The target was cytochrome c6: ADIENGERIFTANCAACHAGGNNVIMPEKTLKKDALEANGMNAVSAITYQVTNGKNAMPAFGGRLSDSDIEDVANYVLSQSEQGWD

The starting binder was an antibody Fv, numbered here sequentially along each chain: VH: EVQLVQSGAEVKKPGESLKISCKGSGYTFTDYPIGWVRQMPGKGLEWMGIIFLEGSSTRYSPSFQGQVTISADKSITTAYLQWSSLKASDTAMYYCARFDGKTSYDYWGQGTLVTVSS VL: DIVMTQTPLSSPVTLGQPASISCRSSQSLEELGVHPFLSWLQQRPGQPPRLLIYDTSKRASGVPDRFSGSGAGTDFTLKISRVEAEDVGVYYCMQSTPLRATFGGGTKVEIK

This is the structural model for those sequences.
């Protein structure tokens, strides 16, 4: 996966709600390591599924972003969660 | 079928309080945020704000922050828009609408006409 | 904030003829950190708004195929291939995210 491309995709599409691994809509459902683990989201496949299909207020990106872009951003999120979002 | 049914028309005087309602049915109410939209007579649409029913947070347009209160009662699947002190300039049609992450605002209430006159 | 500008303000159309409505955003919708939906709403006289088109080009349930949407970036278009009497009303473009929505000023479609 291309982590630099994942970062570009995150910045352009996700950061308004998820900057720094946070969640402005549901503050307890962050993208930080412990939250991802608690919600069963600590896998590329789980993140790609949710990014593709949306969930509740989170918009669906399937058809708006390519499958490879969605995979790249999912890997970026996991990488950042392991690093503590700097 | 998904429905948003709003409370009836209101005629009020300046300074009075008002709380109007939007009842959702035909879907899991807490899964979808409810937004509020104002339409002043003869004018276009203005987004006022939104309530996220999972987690109970709200967000407001800067133009409406501090001017109205958006709230909900999940037990009766109802969202509310509320003024503590109405002004004549609050005369408008008010719509609620459901936000869905796949389709955006996909279902709209029938509207509540609020008339505020001295 | 994102300003949505619609043209024309009024579109009188002979029954059965096409109509085309343009919507321009003040910023590209593809570069905003959140990727807003671009939607089109129909408001018939005396009725609430109704979702016609979401995600630029997808028709909402029950919307006839004579309505189509297209566009990208800052420029978006709603087309009605053959205007029918029931299509009279005001059409709004809308950009929306969970955090915010803004609307175009509306285009009144009427039969001449």

The site took in the target's helical stretch from A12 to C17 and its loops around I25 and from N56 to R64. The light chain's CDR-L1 lay against the helix and reached R64, CDR-L3 covered I25, A57 and P59, and the heavy chain loops gathered around I25, N56 and A57. All structures were computed, and every verdict on binding is a prediction from a modelled interface, not a measurement. Each round edited the best design so far, the template.

Round 1 tried light G33→R + V34→N + D55→E + P98→N. Light G33 and V34 had made backbone hydrogen bonds to the target helix, D55 had formed a salt bridge with target R64, and P98 had rested on target I25, A57 and P59. The prediction, in sum, was a large setback. No reliable pose emerged, and with so much changed at once, no single edit could be blamed.

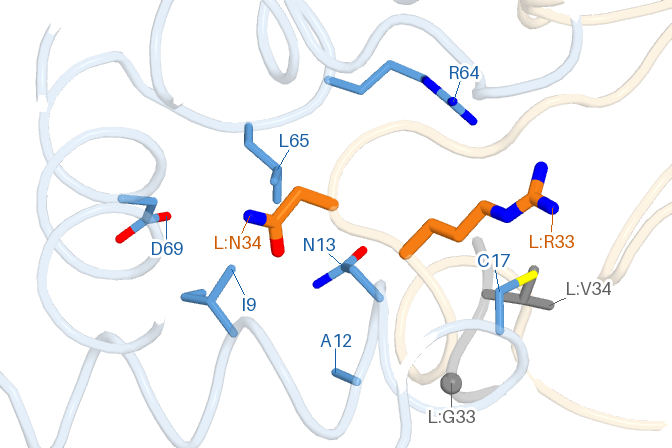
Light G33→R + V34→N overlaid on the template's pose near target A12, N13 and R64, with old side chains gray, new ones orange and target residues blue. Dashes in these pictures mark polar contacts in a single prediction; some don't hold up in repeat predictions, and the text doesn't count them.

Round 2 made heavy Y32→W + F52→Y. Heavy Y32 had lacked a steady contact, while F52 had lain against target I25 and A57. With this pair included, the binder was expected to outbind the template, and it became the new one. Heavy W32 now touched target N56, and Y52 kept I25 but not A57. Heavy E54, however, lost its bonds to target K29 and N56 and sat near the like-charged E28, so the contacts did not readily explain the gain.

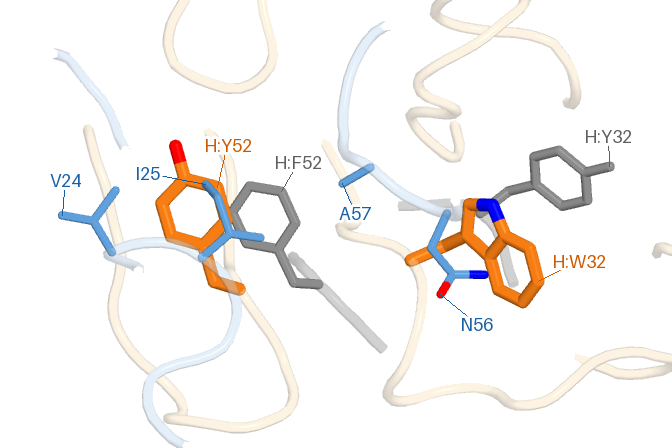
Heavy Y32→W + F52→Y with target V24, I25, N56 and A57.

Round 3 combined heavy G55→R with light G33→M + F37→A + L99→N. Both glycines had only grazed the target in this template, whereas light F37 had leaned on target P59 and R64, and light L99 on target A16 and C17. Were these edits adopted, the model said, the target would be held far more weakly. The variant could not be placed with confidence. Stripping away hydrophobic packing was a plausible cause, though crowding at either glycine may have contributed.

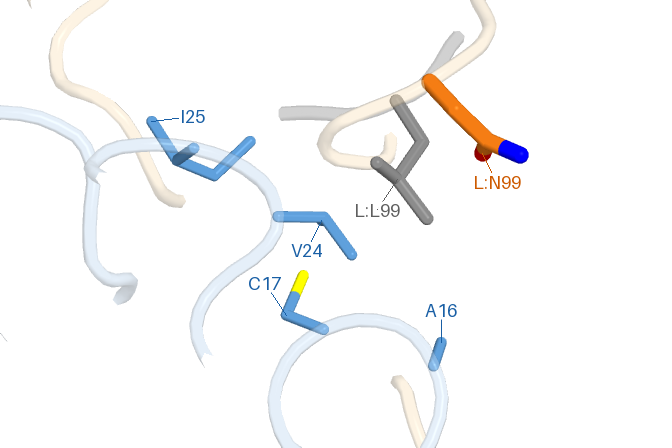
Light L99→N overlaid on the template's pose beside target A16, C17, V24 and I25.

Round 4 altered the binder by heavy P33→S, replacing a CDR-H1 proline that had packed against target A57. The predicted grip tightened, and the edit was kept. Serine itself hardly reached A57, but heavy Y52 now did, and heavy E54 recovered its salt bridge to target K29, while heavy D31 and W32 eased off target N56. The smaller, more flexible residue probably let CDR-H2 settle better.

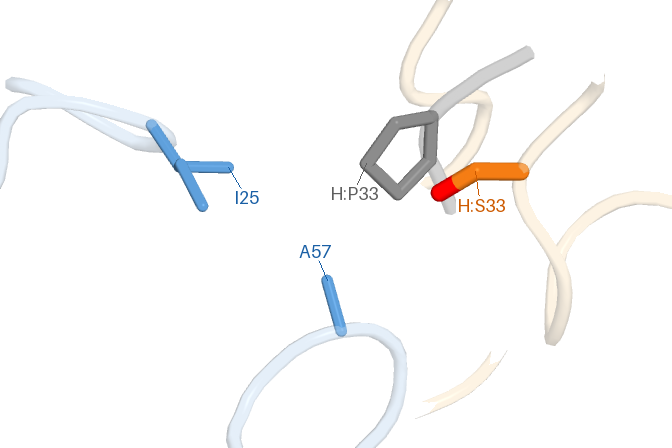
Heavy P33→S with target I25 and A57.

Round 5 tested light E30→K + P98→N. The glutamate had brushed target A12, and the proline had sat on target A57 and P59. By the model's reckoning, this variant was a much weaker binder than the template. It had no dependable pose. Suspicion fell on the polar asparagine, which faced a nonpolar patch and had also featured in round 1, but the charge reversal could not be excluded.

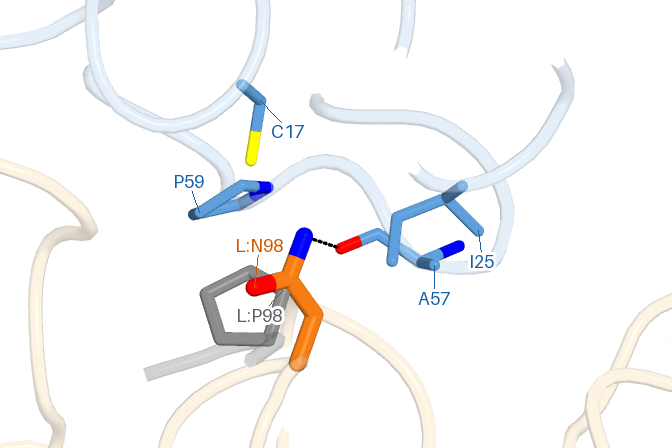
Light P98→N with target C17, I25, A57 and P59.

Round 6 made heavy Y52→L, exchanging the ring that had spanned target I25 and A57. Once leucine was introduced, the computed interaction weakened sharply, and no convincing pose remained. Hydrophobicity alone was apparently not enough, perhaps because a branched side chain lacks the reach and flat face of an aromatic one.

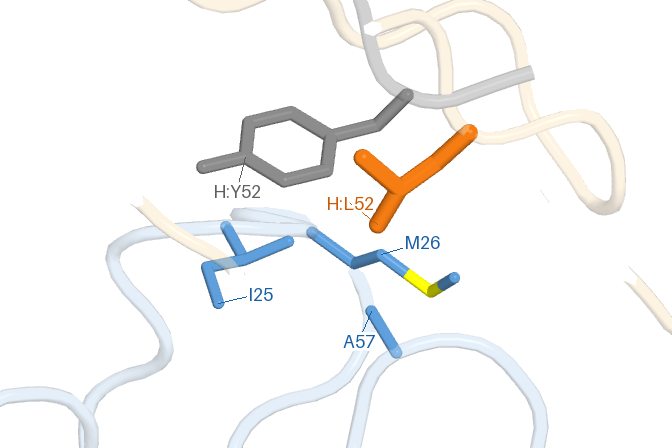
Heavy Y52→L with target I25, M26 and A57.

Round 7 paired heavy W32→Y with light V34→T. The tryptophan had been skimming target N56, and the valine had packed against target A16 while its backbone bonded to A12. The predicted result was an improvement, and both edits went forward. The restored tyrosine stayed marginal, and threonine kept the A16 packing without the backbone bond. Threonine offers a hydroxyl on a valine-sized frame, but this round alone could not divide the credit.

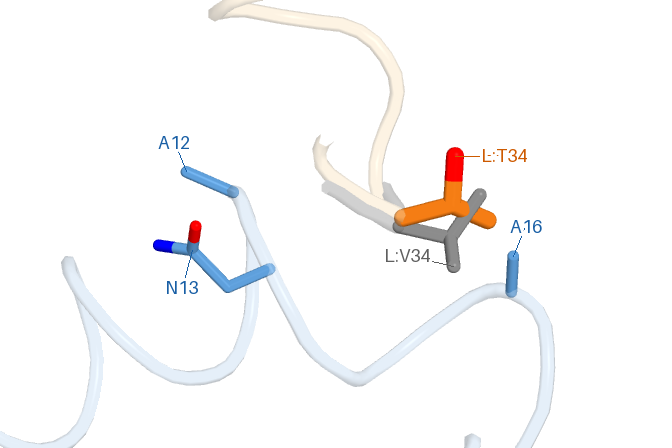
Light V34→T with target A12, N13 and A16.

Round 8 tried light T34→V alone, at the threonine lying on target A16. As long as valine stood there, the binder was predicted to underperform the template, so threonine stayed. Valine covered A16 too, but neighbouring light H35 traded its hydrogen bond to target N13 for one to R64. Threonine thus seemed preferable in this background, possibly through its effect on the local loop geometry.

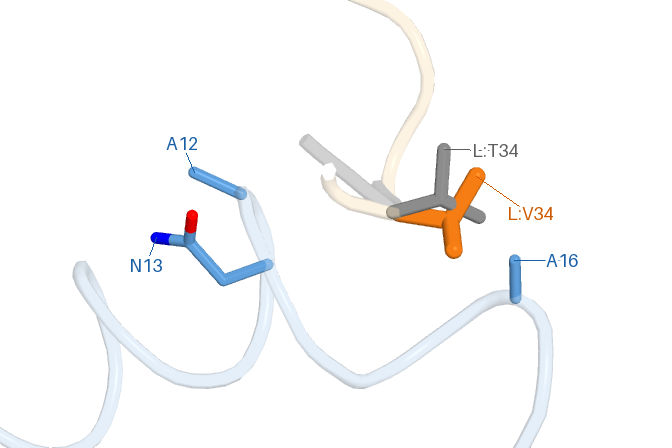
Light T34→V with target A12, N13 and A16.

Round 9 brought heavy S57→N + G101→P together with light T34→V + T97→S. Heavy S57 had bonded to the backbone of target I25, and heavy G101 to those of N56 and A60. Light T34 had touched target A16, and light T97 nothing consistently. With this set adopted, the target was expected to be held more tightly, and the variant became the template.

Heavy N57 preserved the I25 bond. Heavy P101 kept the A60 bond, gave up the one to N56 and packed against target G54 and P59, while heavy K102 came to rest on target N53 and A60. Light V34 made only glancing contacts and S97 no steady ones. A stiffer, better-packed CDR-H3 was the likeliest explanation, although the proline was never tested alone.

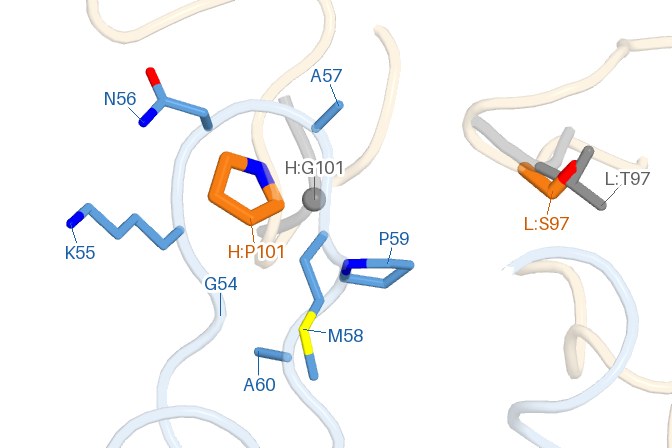
Heavy G101→P + light T97→S with the target loop from G54 to A60.

Round 10 changed the binder by heavy Y52→G + light F37→Y. The tyrosine had covered target I25 and A57, and the phenylalanine target P59 and R64. The modelled grip loosened greatly, leaving no trustworthy pose. Given round 6, losing the heavy chain ring could have sufficed, so little could be concluded about tyrosine at light 37.

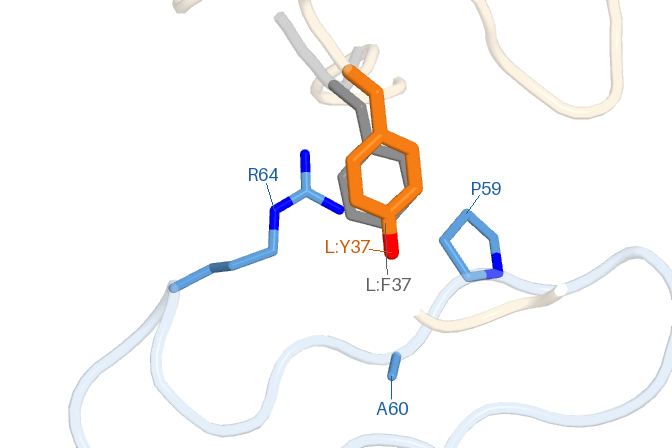
Light F37→Y with target P59, A60 and R64.

Round 11 introduced light L32→Y + H35→S. The leucine had lightly touched target A12 and A16, and the histidine had hydrogen-bonded to target N13 and, through its backbone, to R64. The model judged this variant a weaker binder than the template. Tyrosine remained peripheral, while serine kept those bonds and added another to R64, so the contacts did not account for the loss.

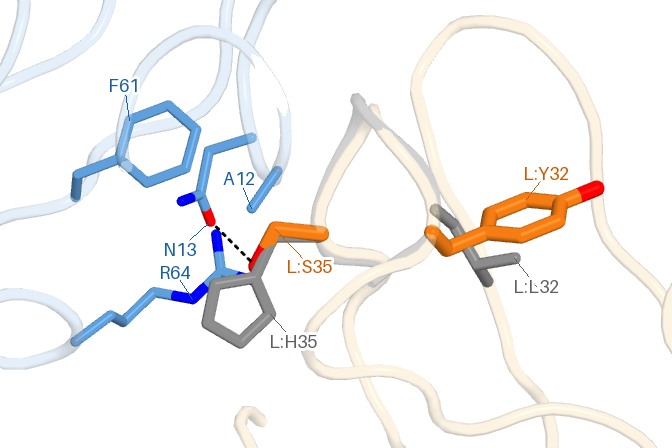
Light L32→Y + H35→S with target A12, N13, F61 and R64.

Round 12 joined heavy S33→Y + G55→N + F99→Y to light G33→Y. Heavy S33 and F99 had just reached target A57, and heavy G55 target M26, while light G33 had made backbone bonds to target A12, C14, A15 and A16. Once these edits were in, the predicted interaction became far weaker, with no credible pose. Every edit added bulk, and a tyrosine replacing a glycine so close to the helix looked especially hard to accommodate, though its effect was not isolated.

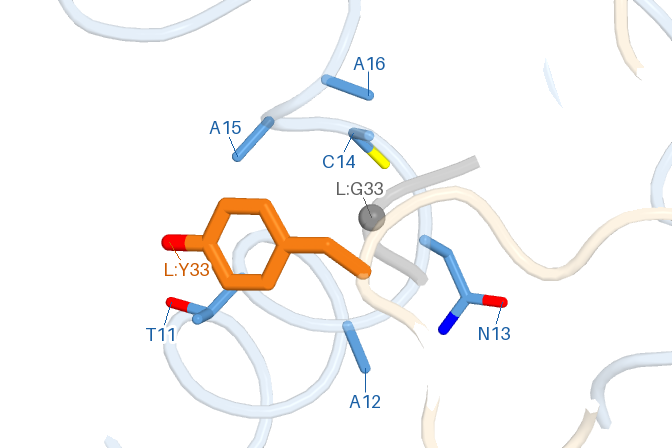
Light G33→Y with the target helix from T11 to A16.

Round 13 tested light F37→L, at the ring lying against target P59 and R64. The computed verdict was a large setback. Leucine made no lasting contact, and CDR-H3 also suffered, with heavy P101 losing target G54 and A60, and heavy K102 losing target N53. An aromatic face suits both a proline ring and an arginine side chain, and this one probably helped seat the neighbouring loop as well.

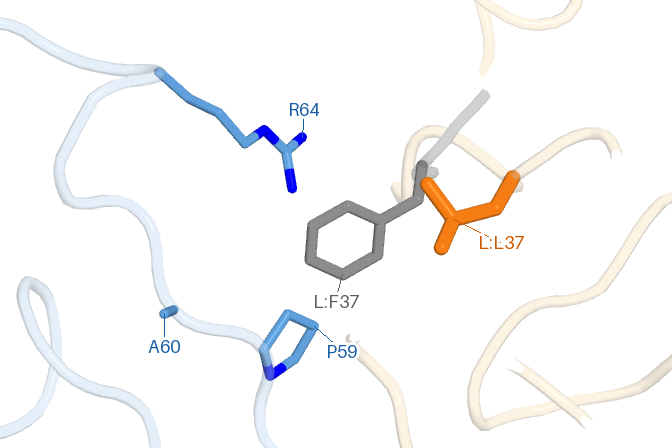
Light F37→L with target P59, A60 and R64.

Round 14 made heavy D31→T, where the aspartate had only grazed target N56. While it carried this edit, the binder was expected to fall short of the template. Threonine grazed N56 in the same way, and the light chain even gained backbone hydrogen bonds to target A12 and R64. The contacts left this result unexplained.

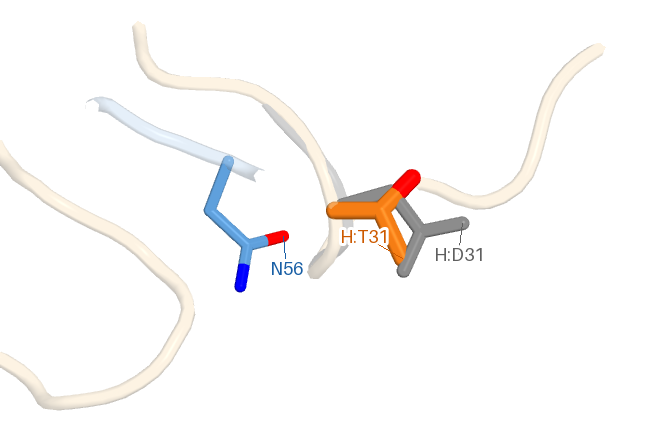
Heavy D31→T with target N56.

Round 15 tried heavy N57→S, at the asparagine bonded to the backbone of target I25. Were serine adopted, the target was predicted to be held about as tightly, and the template stood. Serine made the same bond, suggesting that either small polar residue served and that this position had contributed little in round 9.

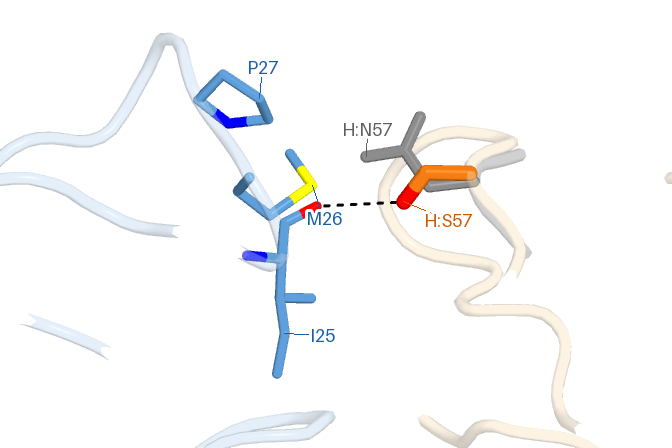
Heavy N57→S with target I25, M26 and P27.

Round 16 altered the binder by light V34→W, where valine had sat loosely among target A12, N13, A16, C17 and F61. The predicted grip slackened, and the edit was dropped. Tryptophan did pack against A16, but smaller residues had managed that earlier, and its bulk may have strained the fit of CDR-L1 against the helix.

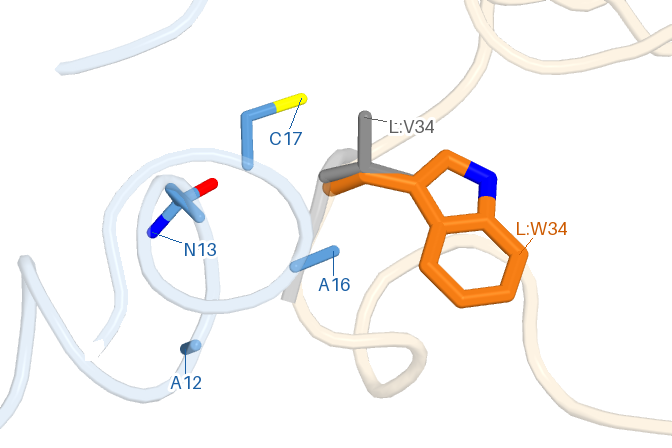
Light V34→W with target A12, N13, A16 and C17.

The best design overall came from round 9 and was predicted to bind far better than the start. It carried heavy P33→S + F52→Y + S57→N + G101→P and light T97→S: VH: EVQLVQSGAEVKKPGESLKISCKGSGYTFTDYSIGWVRQMPGKGLEWMGIIYLEGSNTRYSPSFQGQVTISADKSITTAYLQWSSLKASDTAMYYCARFDPKTSYDYWGQGTLVTVSS VL: DIVMTQTPLSSPVTLGQPASISCRSSQSLEELGVHPFLSWLQQRPGQPPRLLIYDTSKRASGVPDRFSGSGAGTDFTLKISRVEAEDVGVYYCMQSSPLRATFGGGTKVEIK

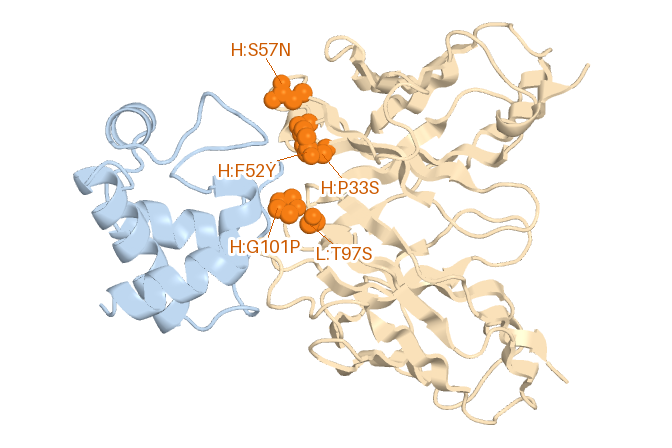
The final complex, with the target pale blue, the binder pale orange and the side chains that differ from the start as orange spheres.

Taken together, the predictions favored aromatic rings at heavy 52, over target I25 and A57, and at light 37, over target P59 and R64. Leucine could replace neither. They also favored a small residue at heavy 33 and a small hydrogen-bonding one at heavy 57. The best design had proline at heavy 101 against target G54 to A60, and glutamate at heavy 54 opposite target K29.

On the light chain, the favored designs kept G33 against the helix, H35 beside target N13, D55 by target R64, and nonpolar P98 and L99 over the hydrophobic patch around target I25, although these were only ever changed alongside other edits. Light 34 did best with a compact side chain, threonine beating valine in their direct comparison. The things to avoid, as modelled, were losing either aromatic ring, crowding the helix with bulky residues and, less certainly, putting polar side chains at light 98 and 99.